The target is a YCII-related domain-containing protein from Actinomycetes, or possibly one domain of it. Its site combines helical segments, neighboring loops and a little strand, and the binder is an antibody Fv.

Target sequence: MFAQLVIFDGPRSPEFSAAADRAGRGRIMPMLASDPVFGPAHPGSYILQAADGGRAVLILADTEAAITHASKLVTGSELLPDEDPALLTDPDHVVTYEVVYAMSPGFPELGNN

Starting binder: VH: QVQLQQSDAELVKPGASVKISCKASGYTFRNFMMHWVKQKPEQGLEWIGYIDMKDGDTKYNEKFKGKATLTADKSSSTAYMQLNSLTSEDSAVYFCKMIQLSYWGQGTTLTVSS VL: DIVMTQSQKFMSTSLGNRVSVTCKASQNIGTKVAWFQQKPGQSPKTLIYSATYRKSGVPDRFTGSGSGTDFTLTINNVQSEDLAEYFCQQRYDFSLTFGGGTKLEIK

Backbone model:
């Protein structure tokens, strides 16, 4: 199992944070979950938000190839009609890790899908 | 305000090479996929390939392998297409297309003439 | 390779009519289709993406529909400026392919 950590450094204004959330929760996560190649290889993802508006996205996948495929899906995706490209930024850091230990307590479902 | 600005029309002799540019502007992110498309009036639209500005990864239509070479300068958000060993069959309008924003460049007309 | 087929090469209509341009994919591509308008001597202009999303600035009389393999661009209340060629394009895999185009003529 592999994990990619995608980091958007703070501080970020509420407007930029809302745009990042719209992109992540409204476009990217549904696209990844429904993709016939990535979806079956995707155990889950986490969106993390700092108090200063910084964000991190942790994407889990069965293989490193699935992580690479997900990255292509993102750069190849069309924006939603209500997304403002002026409010979107590239991540500041992108790092891929192999998961070498996991303890799997149940997490409460956060945010309604 | 989003723009894809392509380089000017080219008139060249057979056997030459050309390099067509496409500069993206009017937005803040630089990680996107730039596609290139050939159009001849009687043949419609043909996909040439893409370059992913994130990492420089490319994919080509098999028909254009060896004919086209795609490169990019991420810092300037500019993609390039070089066409080699030009013949009259390469005379066409060439477009860049940015998938994320569904934008087309204005086109670059290439005329290969003796 | 995914083949996109527009079986109608030419269509003729009158002002104010409703026309439908069809496009068929050789395999299920979900909603991963876009529609373009190209007027003589101009670059293509995106009308519809993701099968149904109208691009900003495109008149409401243009609508897209369909999923899977069968897609339709509908033009309601056809105007004289709609004289153009209309293309579909798949983006299911990153190897974009285009339909052959449908030329709309206005009587």
């Amino acid at each position: 199992m592999f994990a990619q950590l995608v980091i958007f450094d703070g501080p970020r204004s509420p407007e930029f944070s809302a745009a990042a959330d719209r992109a992540g929760r409204g476009r990217i996560m549904p696209m990844l979950a429904s993709d016939p190649v990535f979806g079956p290889a995707h155990p889950g993802s986490y969106i993390l938000q700092a108090a200063d508006g910084g964000r991190a996205v942790l994407i889990l996948a069965d293989t490193e190839a699935a992580i690479t495929h997900a990255s292509k899906l993102v750069t190849g995706s069309e924006l939603l009609p209500d997304e403002d490209p002026a409010l979107l930024t590239d991540p500041d850091h992108v790092v891929t890790y192999e998961v070498v230990y996991a303890m799997s307590p149940g997490f409460p479902e956060l945010g309604n899908n | 305000q989003v723009q894809l600005q392509q380089s000017d029309a080219e008139l060249v002799k057979p056997g030459a090479s050309v390099k067509i540019s496409c500069k993206a502007s009017g937005y803040t992110f630089r990680n996107f996929m730039m596609h290139w498309v050939k159009q001849k009036p009687e043949q419609g639209l043909e996909w040439i390939g893409y370059i992913d500005m994130k990492d420089g990864d490319t994919k080509y239509n098999e028909k254009f392998k060896g004919k086209a070479t795609l490169t990019a300068d991420k810092s300037s958000s500019t993609a390039y297409m070089q066409l080699n060993s030009l013949t009259s069959e390469d005379s066409a309008v060439y477009f860049c297309k940015m998938i994320q924003l569904s934008y087309w460049g204005q086109g670059t007309t290439l005329t290969v003439s003796s | 390779d995914i083949v996109m087929t527009q079986s109608q090469k030419f269509m003729s209509t009158s002002l104010g009519n409703r026309v439908s341009v069809t496009c068929k994919a050789s395999q299920n591509i979900g909603t991963k289709v876009a529609w373009f308008q190209q007027k003589p001597g101009q670059s293509p202009k995106t009308l519809i993406y993701s099968a149904t999303y109208r691009k900003s600035g495109v008149p409401d009389r243009f609508t897209g529909s369909g999923s899977g393999t069968d897609f339709t661009l509908t033009i309601n209340n056809v105007q004289s400026e709609d004289l153009a060629e209309y293309f579909c394009q798949q983006r299911y895999d990153f190897s974009l392919t285009f339909g052959g185009g449908t030329k709309l003529e206005i009587k």

Numbering is sequential along each chain. Binder residues are marked heavy or light, and all others belong to the target. The site runs mainly from His69 to Val94, with Asp35 and Pro36 alongside. Structures and binding effects alike come from computer models, not measurements. Each variant is compared with the template, the best design so far.

Problem: How do heavy Arg30→Gly and Asn31→Trp, in CDR-H1, affect the starting design?

Solution: Predicted affinity rises, and this variant becomes the template. Heavy Asn31 contacts just Asp90. The tryptophan gives up a side-chain hydrogen bond there but spreads across Thr75, Asp90, Pro91 and Val94, while heavy Gly30 keeps the backbone bond to Asp90. Covering this partly nonpolar patch plausibly helps, though neither mutation is tested alone.

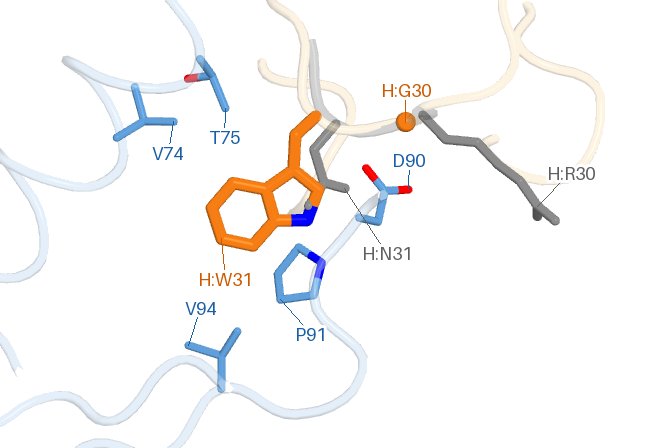
Heavy Arg30→Gly and Asn31→Trp near Val74, Thr75, Asp90, Pro91 and Val94, with old side chains gray, new ones orange and target residues blue. The close-ups each come from a single predicted structure, whose polar contacts are dashed; only those that persist from model to model count as bonds in the text.

Problem: What follows from heavy Trp31→Leu in CDR-H1 with heavy Lys54→Leu in CDR-H2?

Solution: The modelled interaction gets weaker. Heavy Leu31 touches Asp90 and Pro91 but loses Thr75 and Val94, and heavy Leu54 keeps Thr75 but loses Ser71. Both shorter side chains cover less surface, so either could be responsible.

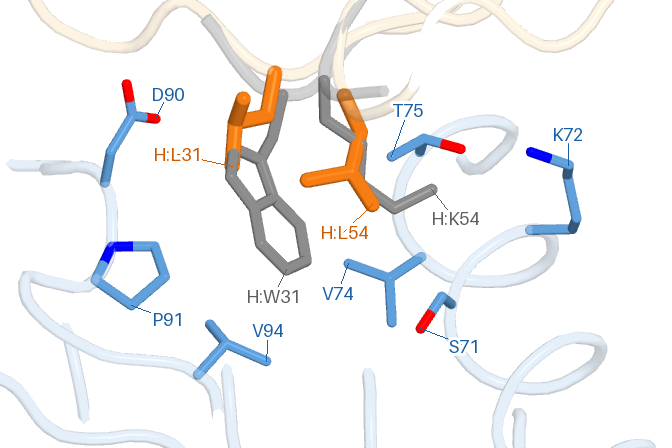
Heavy Trp31→Leu and Lys54→Leu beside Ser71, Lys72, Thr75, Asp90, Pro91 and Val94.

Problem: What if heavy Gly30→Arg accompanies light Arg91→His in CDR-L3?

Solution: Predicted affinity is essentially unchanged, and the template stays. The restored heavy arginine forms a salt bridge with Asp90, while the light histidine still touches Glu78 but loses the salt bridge to it. These effects may cancel, or both may be small.

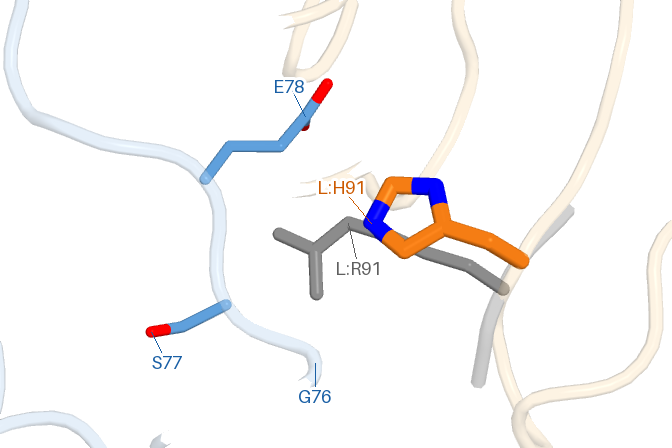
Light Arg91→His near Gly76, Ser77 and Glu78.

Problem: Does heavy Phe32→Tyr, which adds a hydroxyl in CDR-H1, make a difference?

Solution: It is computed to be favorable and joins the template. Both rings only graze Thr75, and heavy Gln100 loses a hydrogen bond to that residue's backbone, so the contacts do not explain the gain.

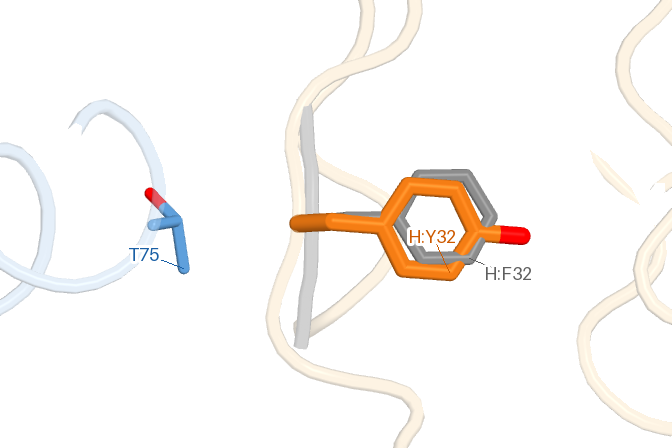
Heavy Phe32→Tyr beside Thr75.

Problem: How does heavy Thr28→Asn in CDR-H1 fare with light Ser50→Pro in CDR-L2?

Solution: Predicted affinity falls sharply. Heavy Thr28 hydrogen-bonds to the Leu88 backbone, whereas asparagine merely brushes that region. Light Ser50 bonds to Glu78 through both backbone and side chain, but proline, with no amide hydrogen or hydroxyl, makes no lasting contact. These lost bonds probably outweigh a new salt bridge from light Lys55 to Glu78.

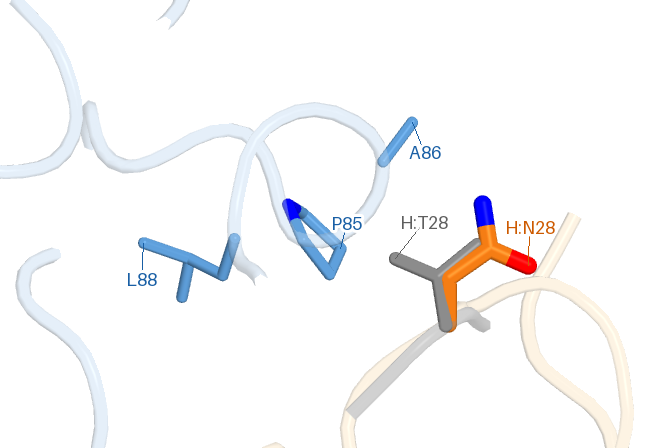
Heavy Thr28→Asn near Pro85, Ala86 and Leu88.

Problem: What is the effect of heavy Leu101→Tyr in CDR-H3 plus light Lys32→Thr in CDR-L1?

Solution: The pair is predicted to diminish binding. Tyrosine rests against Leu79 and Pro85 just as leucine does, and threonine loses the lysine's faint contact with Asp35 and Leu73. A poorer fit for the ring or the loss of positive charge near Asp35 could be the cause.

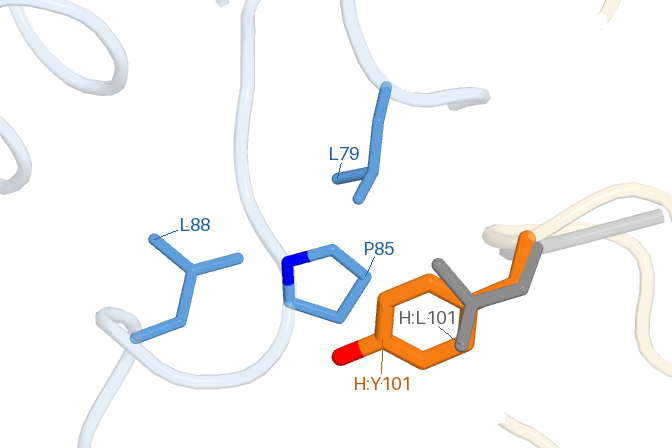
Heavy Leu101→Tyr among Leu79, Pro85 and Leu88.

Problem: What does heavy Asp57→His do in CDR-H2?

Solution: Predicted affinity is lower. Histidine touches Lys72 but cannot replace the aspartate's salt bridge to it, and heavy Lys54 slips off Ser71. This single mutation suggests that negative charge matters opposite Lys72.

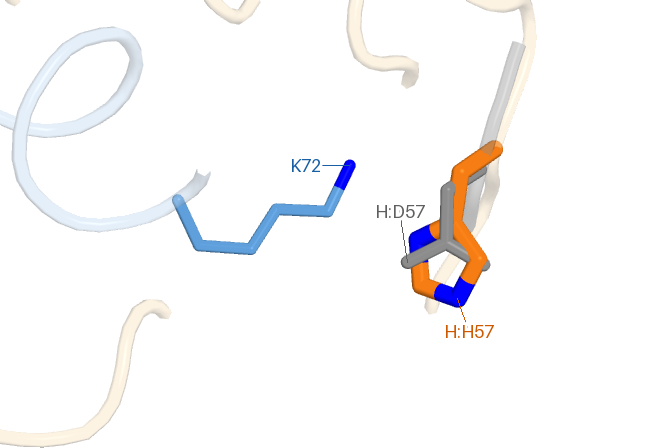
Heavy Asp57→His facing Lys72.

Problem: What happens with heavy Asp52→Ser in CDR-H2 and light Phe94→Lys in CDR-L3?

Solution: The combination is computed to be strongly unfavorable. In the template, heavy Asp52 hydrogen-bonds to Thr75 and light Phe94 lies against His69, Lys72 and Leu73. The variant cannot be placed reliably on the target, so its contacts are unknown. Removing an acid and adding a base near Lys72 may create repulsion.

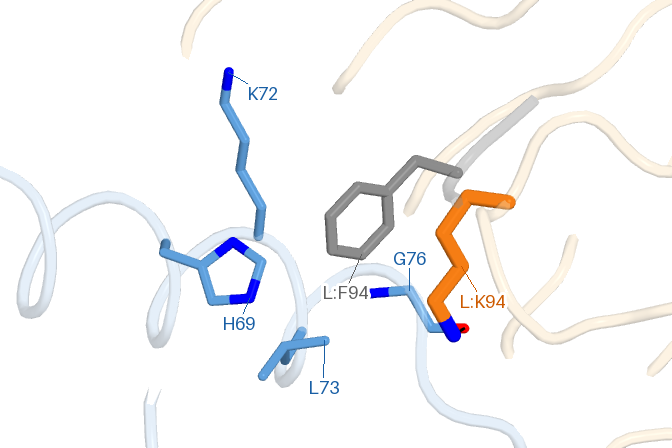
Light Phe94→Lys with His69, Lys72, Leu73 and Gly76.

Problem: How does the template respond to heavy Phe29→Lys in CDR-H1 and light Lys32→Arg in CDR-L1?

Solution: The modelled interaction gets stronger, and both mutations are carried forward. Heavy Phe29 leans on Pro85 and Leu88; lysine retains Leu88, reaches Asp90 and hydrogen-bonds to the Pro85 backbone. Light Arg32 turns a faint contact with Asp35 into a salt bridge. Both long, basic side chains seem suited to these acidic surroundings, but their contributions cannot be separated.

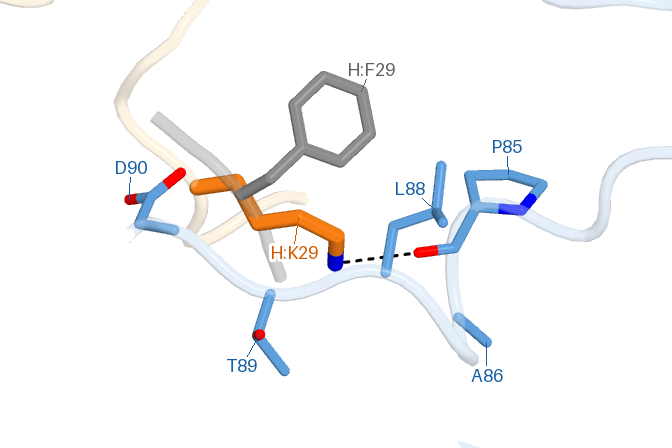
Heavy Phe29→Lys beside Pro85, Ala86, Leu88, Thr89 and Asp90.

Problem: What results from heavy Asp52→Trp together with light Phe94→Leu?

Solution: Predicted affinity falls. Heavy Trp52 meets Ser71 and Lys72 and still hydrogen-bonds to Thr75, but heavy Met33 loses its backbone bond to Thr75. Light Leu94 keeps Lys72 and Leu73 while losing His69. Crowding by the tryptophan or the leucine's smaller reach might account for this.

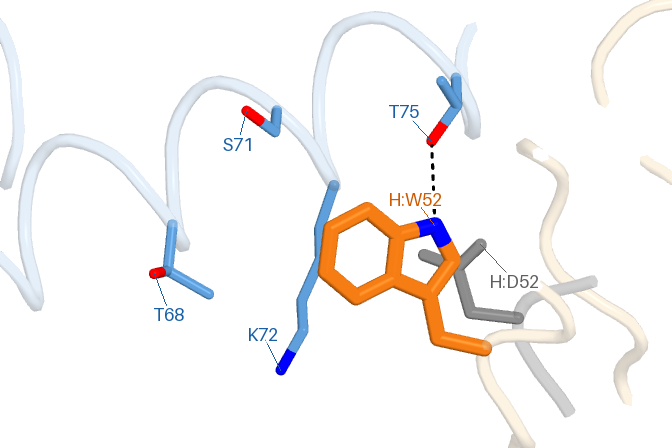
Heavy Asp52→Trp near Thr68, Ser71, Lys72 and Thr75.

Problem: And light Phe94→Leu alone?

Solution: This too is computed to be unfavorable, so the previous loss need not come from heavy Trp52. His69 contact again disappears, as does the backbone bond between heavy Met33 and Thr75, and heavy Trp31 leaves Val74 and Thr75. The aromatic ring may both cover the helix and steady the wider interface.

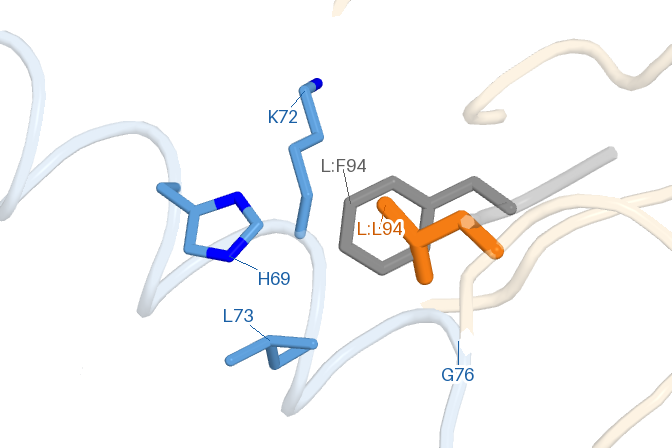
Light Phe94→Leu against His69, Lys72, Leu73 and Gly76.

Problem: What if heavy Asp52→Trp is paired instead with heavy Met33→Leu in CDR-H1?

Solution: The modelled interaction weakens. Heavy Met33 spans Lys72, Thr75 and Gly76, whereas the branched leucine touches only Gly76 and lacks the backbone bond to Thr75. Heavy Trp52 contacts Ser71 and Lys72 but not Thr75, from which heavy Trp31 and Lys54 also withdraw. Uncovering Thr75 is a likely cost.

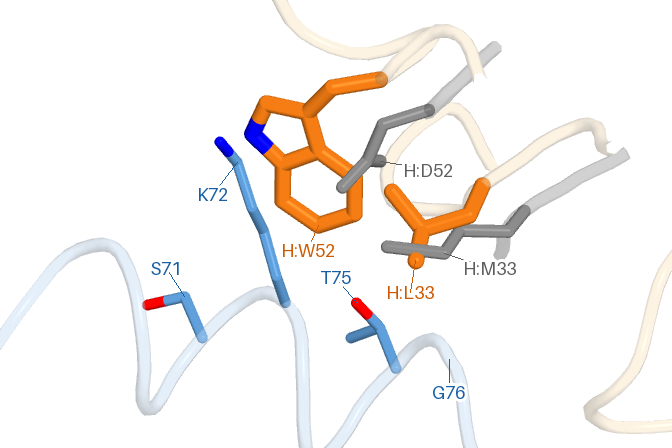
Heavy Met33→Leu and Asp52→Trp around Ser71, Lys72, Thr75 and Gly76.

Problem: How do heavy Lys29→Val in CDR-H1 and heavy Ile99→Leu in CDR-H3 perform?

Solution: Predicted affinity is far lower. Valine keeps Leu88 but loses Asp90 and the hydrogen bond to Pro85. Leucine retains Gly76 and Glu78 but not Ser77, and hydrogen bonds to Val74, Thr75 and Ser77 vanish elsewhere. Lost polar reach and altered branching may both contribute.

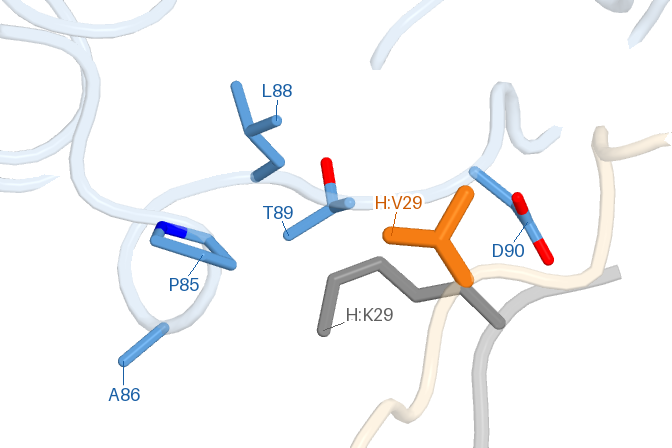
Heavy Lys29→Val near Pro85, Ala86, Leu88, Thr89 and Asp90.

Problem: What comes of light Tyr92→Phe in CDR-L3?

Solution: Predicted affinity holds about level, and the tyrosine is retained. Either ring sits against Pro36, so the hydroxyl appears dispensable.

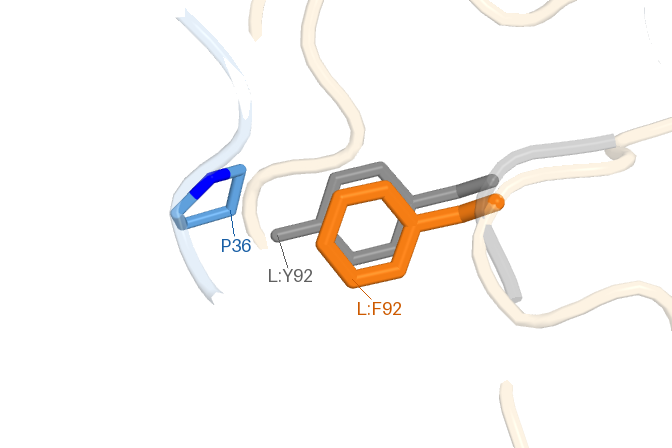
Light Tyr92→Phe next to Pro36.

Problem: What do heavy Ile99→Lys and Gln100→Thr do in CDR-H3?

Solution: They are predicted to diminish binding greatly. Lysine trades the isoleucine's fit along Gly76, Ser77 and Glu78 for a hydrogen bond to the Gly76 backbone. Threonine keeps the backbone pairing with Leu79 but bonds to the backbone of Ser77 instead of Val74. Light Ser50 and Arg91 also lose hydrogen bonds to Glu78 and Ser77, respectively. The new bonds apparently cannot compensate for the disrupted fit.

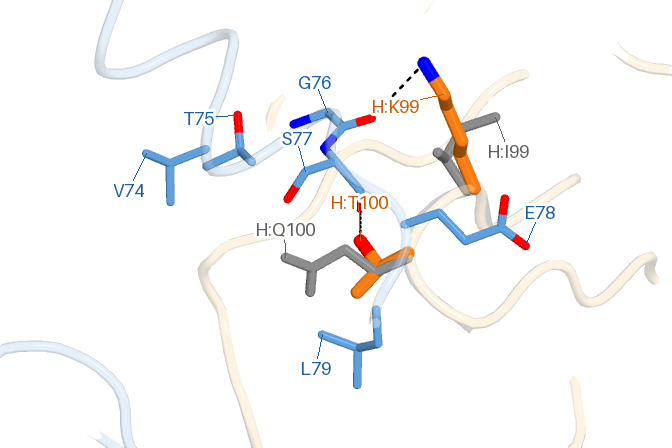
Heavy Ile99→Lys and Gln100→Thr along the stretch from Val74 to Leu79.

The best design combines heavy Phe29→Lys, Arg30→Gly, Asn31→Trp and Phe32→Tyr with light Lys32→Arg. Its interface is modelled with confidence, and its predicted affinity is far higher than the starting design's.

Final binder: VH: QVQLQQSDAELVKPGASVKISCKASGYTKGWYMMHWVKQKPEQGLEWIGYIDMKDGDTKYNEKFKGKATLTADKSSSTAYMQLNSLTSEDSAVYFCKMIQLSYWGQGTTLTVSS VL: DIVMTQSQKFMSTSLGNRVSVTCKASQNIGTRVAWFQQKPGQSPKTLIYSATYRKSGVPDRFTGSGSGTDFTLTINNVQSEDLAEYFCQQRYDFSLTFGGGTKLEIK

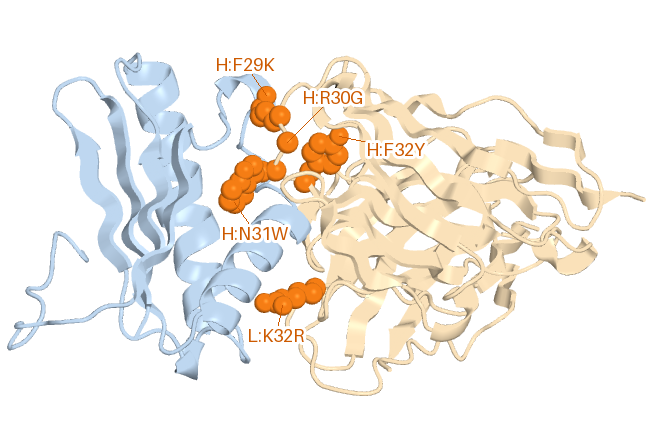
The final complex, with the target pale blue, the binder pale orange and side chains that differ from the start as orange spheres.

The predictions favor aromatic cover at heavy 31, over Thr75, Pro91 and Val94, and at light 94, over His69, Lys72 and Leu73. They favor complementary charges: aspartate at heavy 57 opposite Lys72, arginine at light 32 opposite Asp35, and lysine at heavy 29 near Asp90 and the Pro85 backbone. Along Val74 to Leu79, they support keeping heavy Met33, Asp52, Ile99, Gln100 and Leu101 for close fit and hydrogen bonding, with light Ser50 and Arg91 at Glu78. Tyrosine is preferred at heavy 32 for unclear reasons, while either tyrosine or phenylalanine serves at light 92.

The predictions argue against shrinking the key aromatics, removing negative charge near Lys72, putting proline at light 50 and reshaping heavy 99 and 100. The evidence is most direct for heavy 32, heavy 57, light 92 and light 94, which are mutated singly; the rest is inferred from paired mutations.